A phenylalanine on a helix of the target, a cAMP phosphodiesterase from Synechococcales, lies against three side chains of a 76-residue minibinder. Every structure and outcome here comes from computational prediction rather than an assay.

Target: MTRLSLAWITASTLGATGLLGATALLGSPALAQSAAAAAKPVSIETMNDLALAAAVNVCELAVEQKLPVQNGVISNAKAITYVVSSVHGSEIAGTGKLEASQIVNGTIVQIVGRVKQGCYAKITAADKKFVDEVIAQFTAQANKQQPKK

Starting binder: SLLEELKEAYKEFAKSPTPENRKKLKELSEEVIEVYEDFKKNNPDIDPDDDPEMRDMMIQLQDVLPLLYAGKKKQQ

In silico complex, binder last:
């Protein structure tokens, strides 16, 4: 009466030809570059996250390896600037297109401010002086540009 | 408070970077700079980072001001 019909299971033509010719396998550099050609400005949140990661790295190296904070800050700021320029069309959301020096200088301030909040008590007197000078120069420059002057 | 107004303006600018939101963020940041500089002038023996309000103002300015002045095309 009831017959077990197992025949239809054997038609597993997983020939995977439905993989659509592995079009997804083209993970070609050209596809990545095409996405970069339609560059999207980096978000403010992403810039803040990158600056925090940089500050953690700077603090680790300064405290554990005695790498000067200045060297770590400049190296990380250049790396972040490269990402903004190469991936995001040199634009942070809301700023319009920026010169590389503008991106580097803003990034230095963001990293140094986070170093001061993170590891200031553990770094050398020379590194403390560098951190304080960067923040003082930033504040002085901002005050100089106020319209009331 | 002025710091809370600055934080709100920054959040609005990050969400919607319109000319109007940029102008408000700029105006509030200028008021915060004035308050911070007045604090330093009136309290020369106090590290501003030891005052929680001044510390938080400076932290906020470090993120705000690069966005406002970086886009201005003016000879340094």
């Amino acid at each position: 009466m009831t017959r077990l019909s197992l025949a239809w299971i054997t038609a597993s033509t997983l020939g995977a030809t439905g993989l659509l010719g592995a079009t997804a396998l083209l993970g070609s550099p050209a596809l990545a570059q095409s996405a970069a050609a339609a560059a999207k400005p980096v978000s403010i949140e992403t810039m803040n996250d990158l600056a925090l990661a940089a500050a953690v790295n700077v603090c680790e190296l300064a405290v554990e390896q005695k790498l000067p904070v200045q060297n770590g800050v400049i190296s990380n700021a250049k790396a972040i600037t490269y990402v903004v320029s190469s991936v995001h069309g040199s634009e942070i959301a809301g700023t319009g297109k920026l010169e590389a020096s503008q991106i580097v200088n803003g990034t230095i301030v963001q990293i140094v401010g986070r170093v001061k909040q993170g590891c200031y008590a553990k770094i050398t007197a020379a590194d403390k002086k560098f951190v304080d000078e960067v923040i003082a120069q930033f504040t002085a420059q901002a005050n100089k540009q106020q319209p009331k002057k | 408070s002025l710091l809370e107004e600055l934080k709100e303006a920054y959040k609005e600018f990050a969400k919607s970077p319109t000319p109007e939101n940029r102008k408000k963020l700029k105006e509030l940041s200028e008021e915060v700079i004035e308050v911070y500089e007045d604090f330093k002038k009136n309290n020369p023996d106090i590290d501003p980072d030891d005052d929680p309000e001044m510390r938080d103002m400076m932290i906020q300015l470090q993120d705000v001001l690069p966005l406002l002045y970086a886009g201005k095309k003016k000879q340094q």

That phenylalanine is F138. Each variant is compared with the parent, the best design so far. Swapped residues belong to the binder, and the residues they touch belong to the target.

## Variant 1: Y10F, I33N, P66N

Y10 touches target I44 and hydrogen-bonds to N48, I33 meets Q146, and P66 rests on G106. What is the expected outcome of these swaps?

Probably much weaker binding. The model cannot place the binder reliably, so no single swap can be blamed.

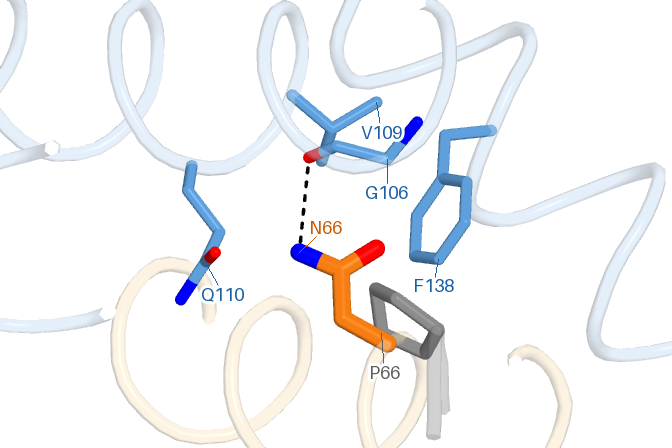
P66N near target G106 and V109, with the old side chain gray, the new one orange and target residues blue. The close-ups each come from a single predicted structure, whose polar contacts are dashed; the text follows the consensus of the predictions, so the two can differ.

## Variant 2: M58Y, D63T, L65K

M58 and L65 lie against target F138, while D63 bonds to Q110 and R114. Which way does affinity shift?

Sharply downward, the model predicts. No dependable pose emerges; losing a salt bridge and putting charge beside F138 may both contribute.

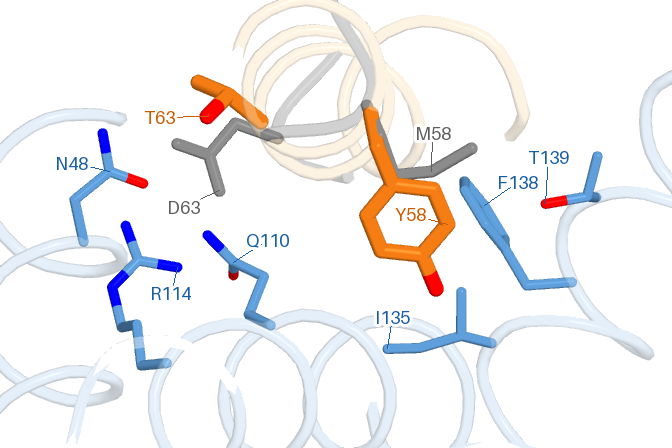
M58Y and D63T, overlaid on the parent's pose, near target Q110, R114 and F138.

## Variant 3: I33L

I33, on the binder's second helix, touches target Q146. Can I order this swap without losing binding?

Yes, predicted binding improves greatly, and this becomes the parent. L33 reaches A142 and N143 as well, and binder E37 gains a hydrogen bond to N143. Leucine branches farther from the backbone, which may fit this surface better.

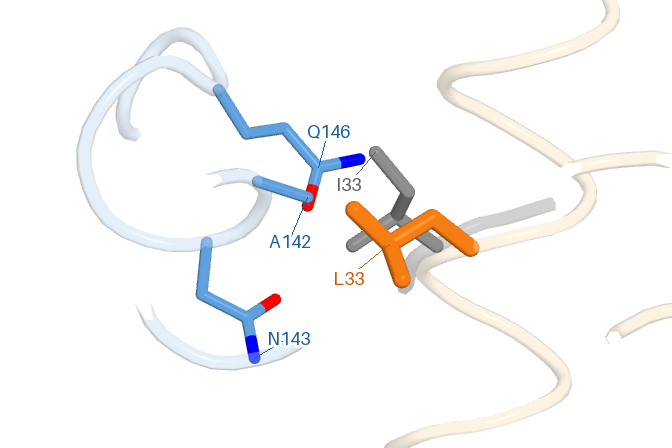
I33L beside target A142, N143 and Q146.

## Variant 4: F13N, D63Q, G71N

F13 touches target I44 and G94, D63 pairs with R114, and G71 grazes T95 and L98. What should happen to binding?

It is predicted to fall steeply. The pose is uncertain, but the lost aromatic ring and negative charge are plausible causes.

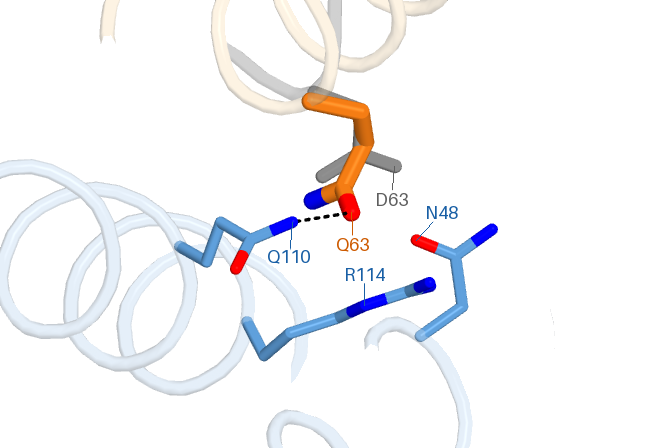
D63Q near target N48, Q110 and R114.

## Variant 5: P17N, E30Q, Q62R

P17 meets target A93 and G94, E30 meets Q146 and P147, and Q62 meets V109 and F138. Does affinity rise or fall?

Predicted affinity falls a long way. Without a trustworthy pose, arginine crowding a nonpolar patch is only a guess.

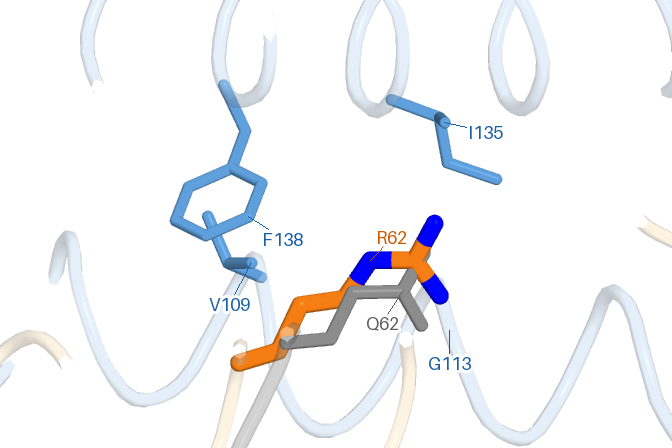
Q62R among target V109, G113, I135 and F138.

## Variant 6: E34K

E34 only brushes target Q146 and K149. Is this swap safe to order?

No, binding is expected to drop. K34 keeps only a glancing contact with Q146; the reversed charge may turn weak attraction to K149 into repulsion.

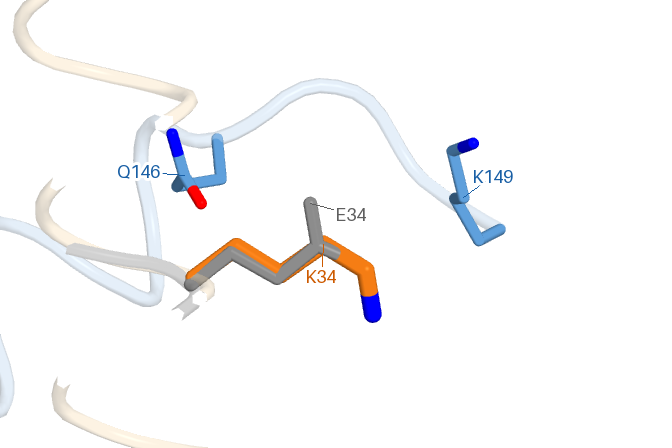
E34K near target Q146 and K149.

## Variant 7: L67Y

L67, on the binder's third helix, sits against target I44, I92 and T95. What outcome is expected?

Probably improved binding, making this the parent. Y67 touches I92 and G106 and hydrogen-bonds to Q110 and the T107 backbone. A ring tipped with a hydroxyl seems to suit this partly polar pocket.

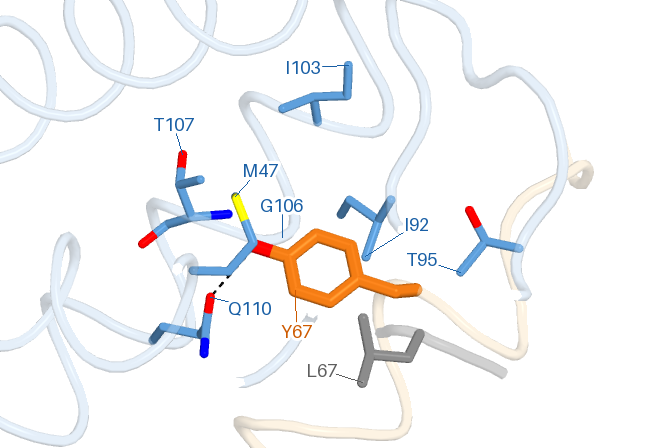
L67Y among target I92, G106, T107 and Q110.

## Variant 8: I59R

I59 rests on target G113 and Q117. In which direction does affinity move?

Far downward, by prediction. R59 lands near target R114 and the binder shifts, suggesting repulsion between the positive charges.

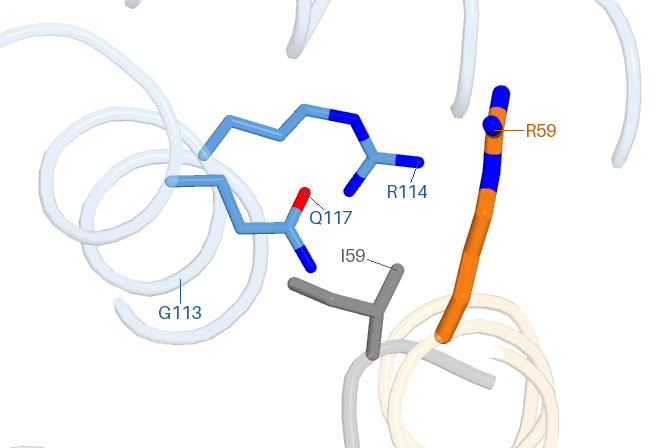
I59R beside target G113, R114 and Q117.

## Variant 9: F13R, R22L, K72Y

F13 touches target I44 and G94, R22 hydrogen-bonds to the G94 backbone, and K72 skims Q145. Can I make these swaps and keep binding?

No, a large loss is predicted. R13 bonds to G94 but leaves I44, while L22 and Y72 make no lasting contact. Reduced nonpolar packing may contribute.

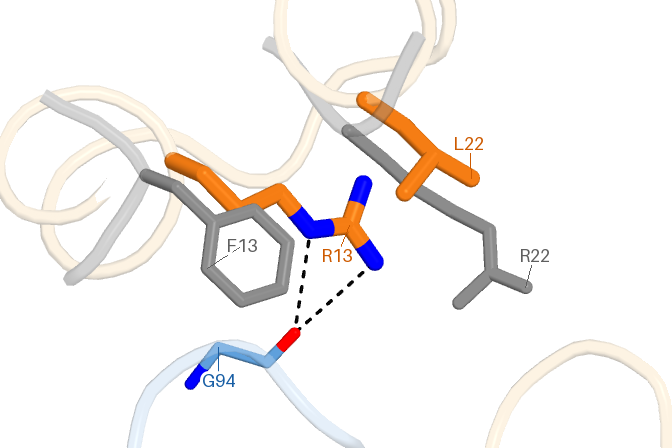
F13R and R22L near target G94, with the parent overlaid on the new pose.

## Variant 10: R55D

R55 touches and hydrogen-bonds to target Q117. What is the expected effect?

Probably unchanged binding, so the parent stays. D55 keeps both contacts, presumably because glutamine's amide can partner either charge.

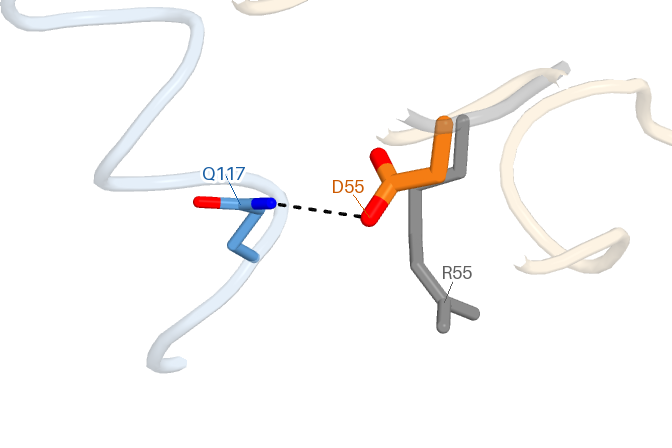
R55D beside target Q117.

## Variant 11: Q62L

Q62 lies against target V109 and F138. Where does affinity go?

Steeply down in the prediction. L62 adds I135, but elsewhere binder Y10, L33 and R55 each lose a contact. The local packing does not explain the drop.

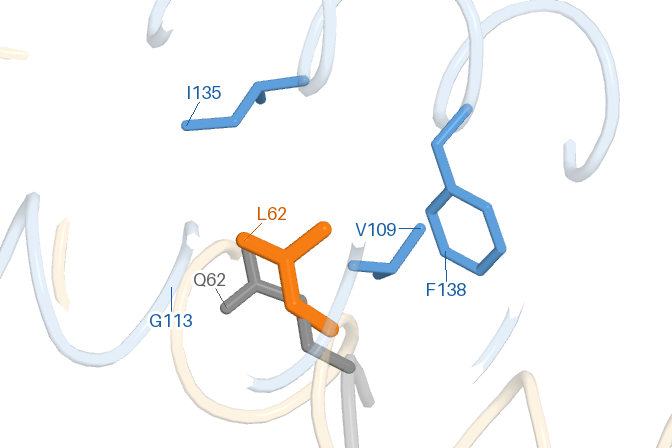
Q62L among target V109, I135 and F138.

## Variant 12: I59H, Q62A, Y67H

I59 touches target G113 and Q117, Q62 touches V109 and F138, and Y67 bonds to T107 and Q110. Can I order these without worry?

No, modelled binding is much weaker. H59 meets R114, A62 hardly reaches the target, and H67 trades tyrosine's bonds for one to T95. Smaller side chains at 62 and 67 may leave gaps.

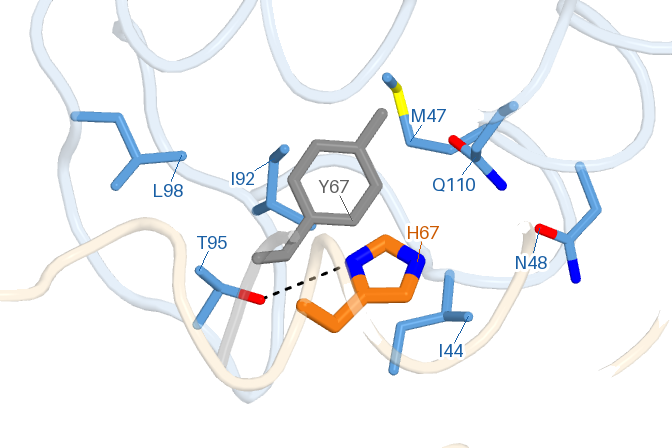
Y67H near target I44, T95 and Q110.

## Variant 13: Y10D, E37S, K73G

Y10 contacts target I44, E45 and N48, E37 bonds to N143, and K73 has no stable partner. How should binding respond?

It is predicted to weaken greatly. D10 and S37 only graze the target, probably being too short to keep the old hydrogen bonds.

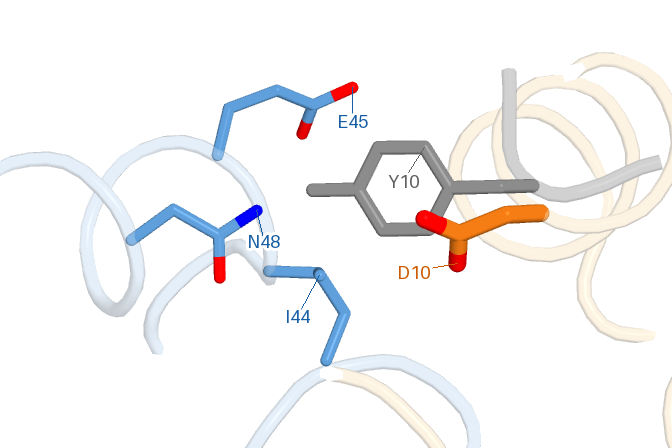
Y10D near target I44, E45 and N48.

## Variant 14: R55D, Q62L, L65S

R55 bonds to target Q117, while Q62 and L65 share F138. Which way does affinity move?

Upward, the model predicts, and all three swaps enter the parent. D55 forms a salt bridge with K116, L62 contacts V109, G113, I135 and F138, and S65 touches V109 and F138. Since R55D alone is neutral and Q62L alone harmful, the smaller S65 may let L62 settle, though L65S is never tested alone.

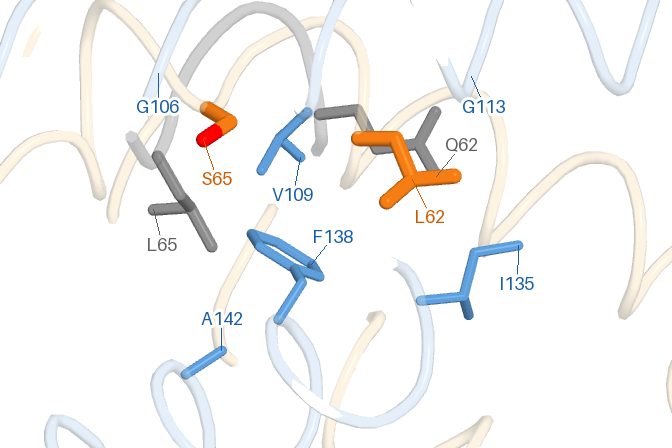
Q62L and L65S around target V109, I135 and F138.

## Variant 15: D49L

D49, in a binder loop, pairs with target K116 but sits near the like-charged D132. Is binding safe with this swap?

Yes, predicted binding holds steady, and the parent stays. L49 lies against K116 and I135; new packing and relieved repulsion may offset the lost salt bridge.

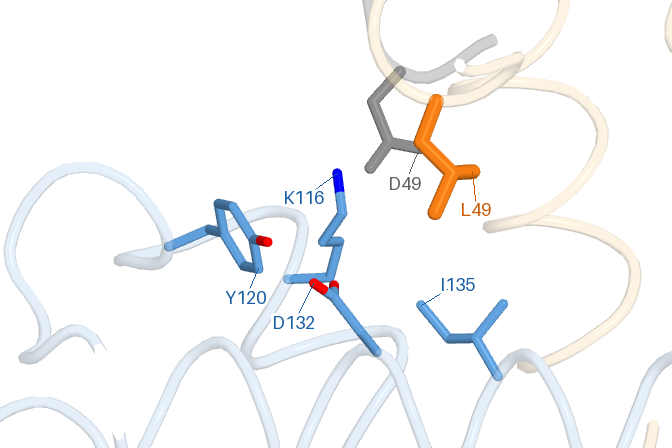
D49L near target K116, D132 and I135.

## Variant 16: R22L, D49M, K72Y

R22 brushes target G94 and T95, D49 pairs with K116, and K72 grazes Q102 and Q145. What outcome is expected?

Probably much diminished binding. M49 touches K116, but the binder shifts and its D55 loses that partner. Losing both salt bridges may matter, though R22L and K72Y also accompany the drop in variant 9.

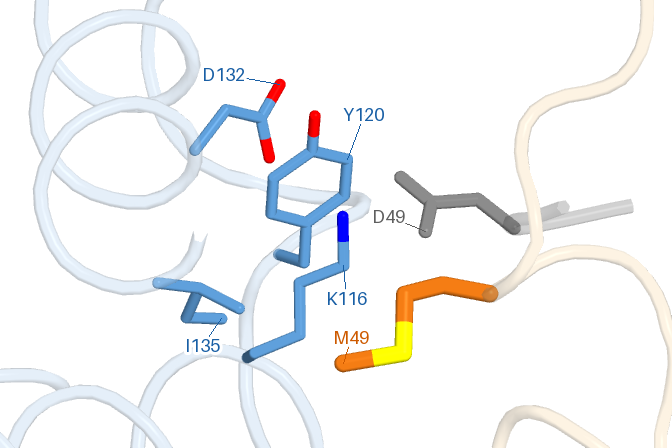
D49M near target K116, Y120 and D132.

## Variant 17: L33F, E37D, Y67F

L33 touches target A142, N143 and Q146, E37 bonds to N143, and Y67 now bonds to N48 and Q110. Does affinity go up or down?

Computed affinity drops sharply. The pose moves, F33 meets F138, D37 scarcely reaches N143, and F67 packs widely without hydrogen bonds. Extra nonpolar contact apparently cannot replace the polar links.

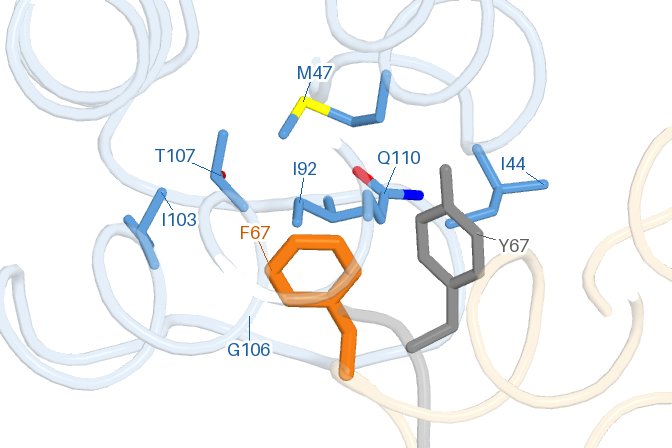
Y67F among target I44, I92 and Q110, with the parent overlaid on the new pose.

## What the target wants

The best design is variant 14, carrying I33L, R55D, Q62L, L65S and L67Y, with predicted binding far better than the start.

Final binder: SLLEELKEAYKEFAKSPTPENRKKLKELSEEVLEVYEDFKKNNPDIDPDDDPEMDDMMIQLLDVSPYLYAGKKKQQ

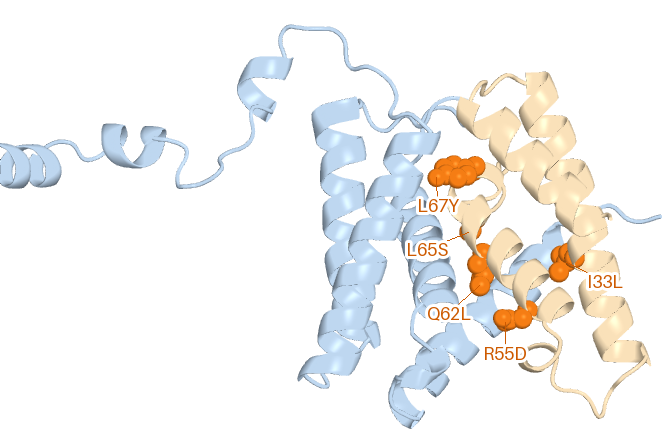
The final complex, with the target pale blue, the binder pale orange and side chains changed from the start as orange spheres.

Single swaps give the clearest evidence: the predictions favor leucine at binder position 33, against target A142, N143 and Q146, and tyrosine at 67, combining packing with hydrogen bonds. Over target F138, they favor leucine at 62 only in company with binder S65 and D55.

Combined swaps suggest, less firmly, keeping the binder's aromatic Y10 and F13 near target N48 and I44, its long E37 reaching N143, and its acidic D63 facing R114. Binder position 49 tolerates leucine. The predictions disfavor positive charge at binder positions 34 and 59, near target K149 and R114.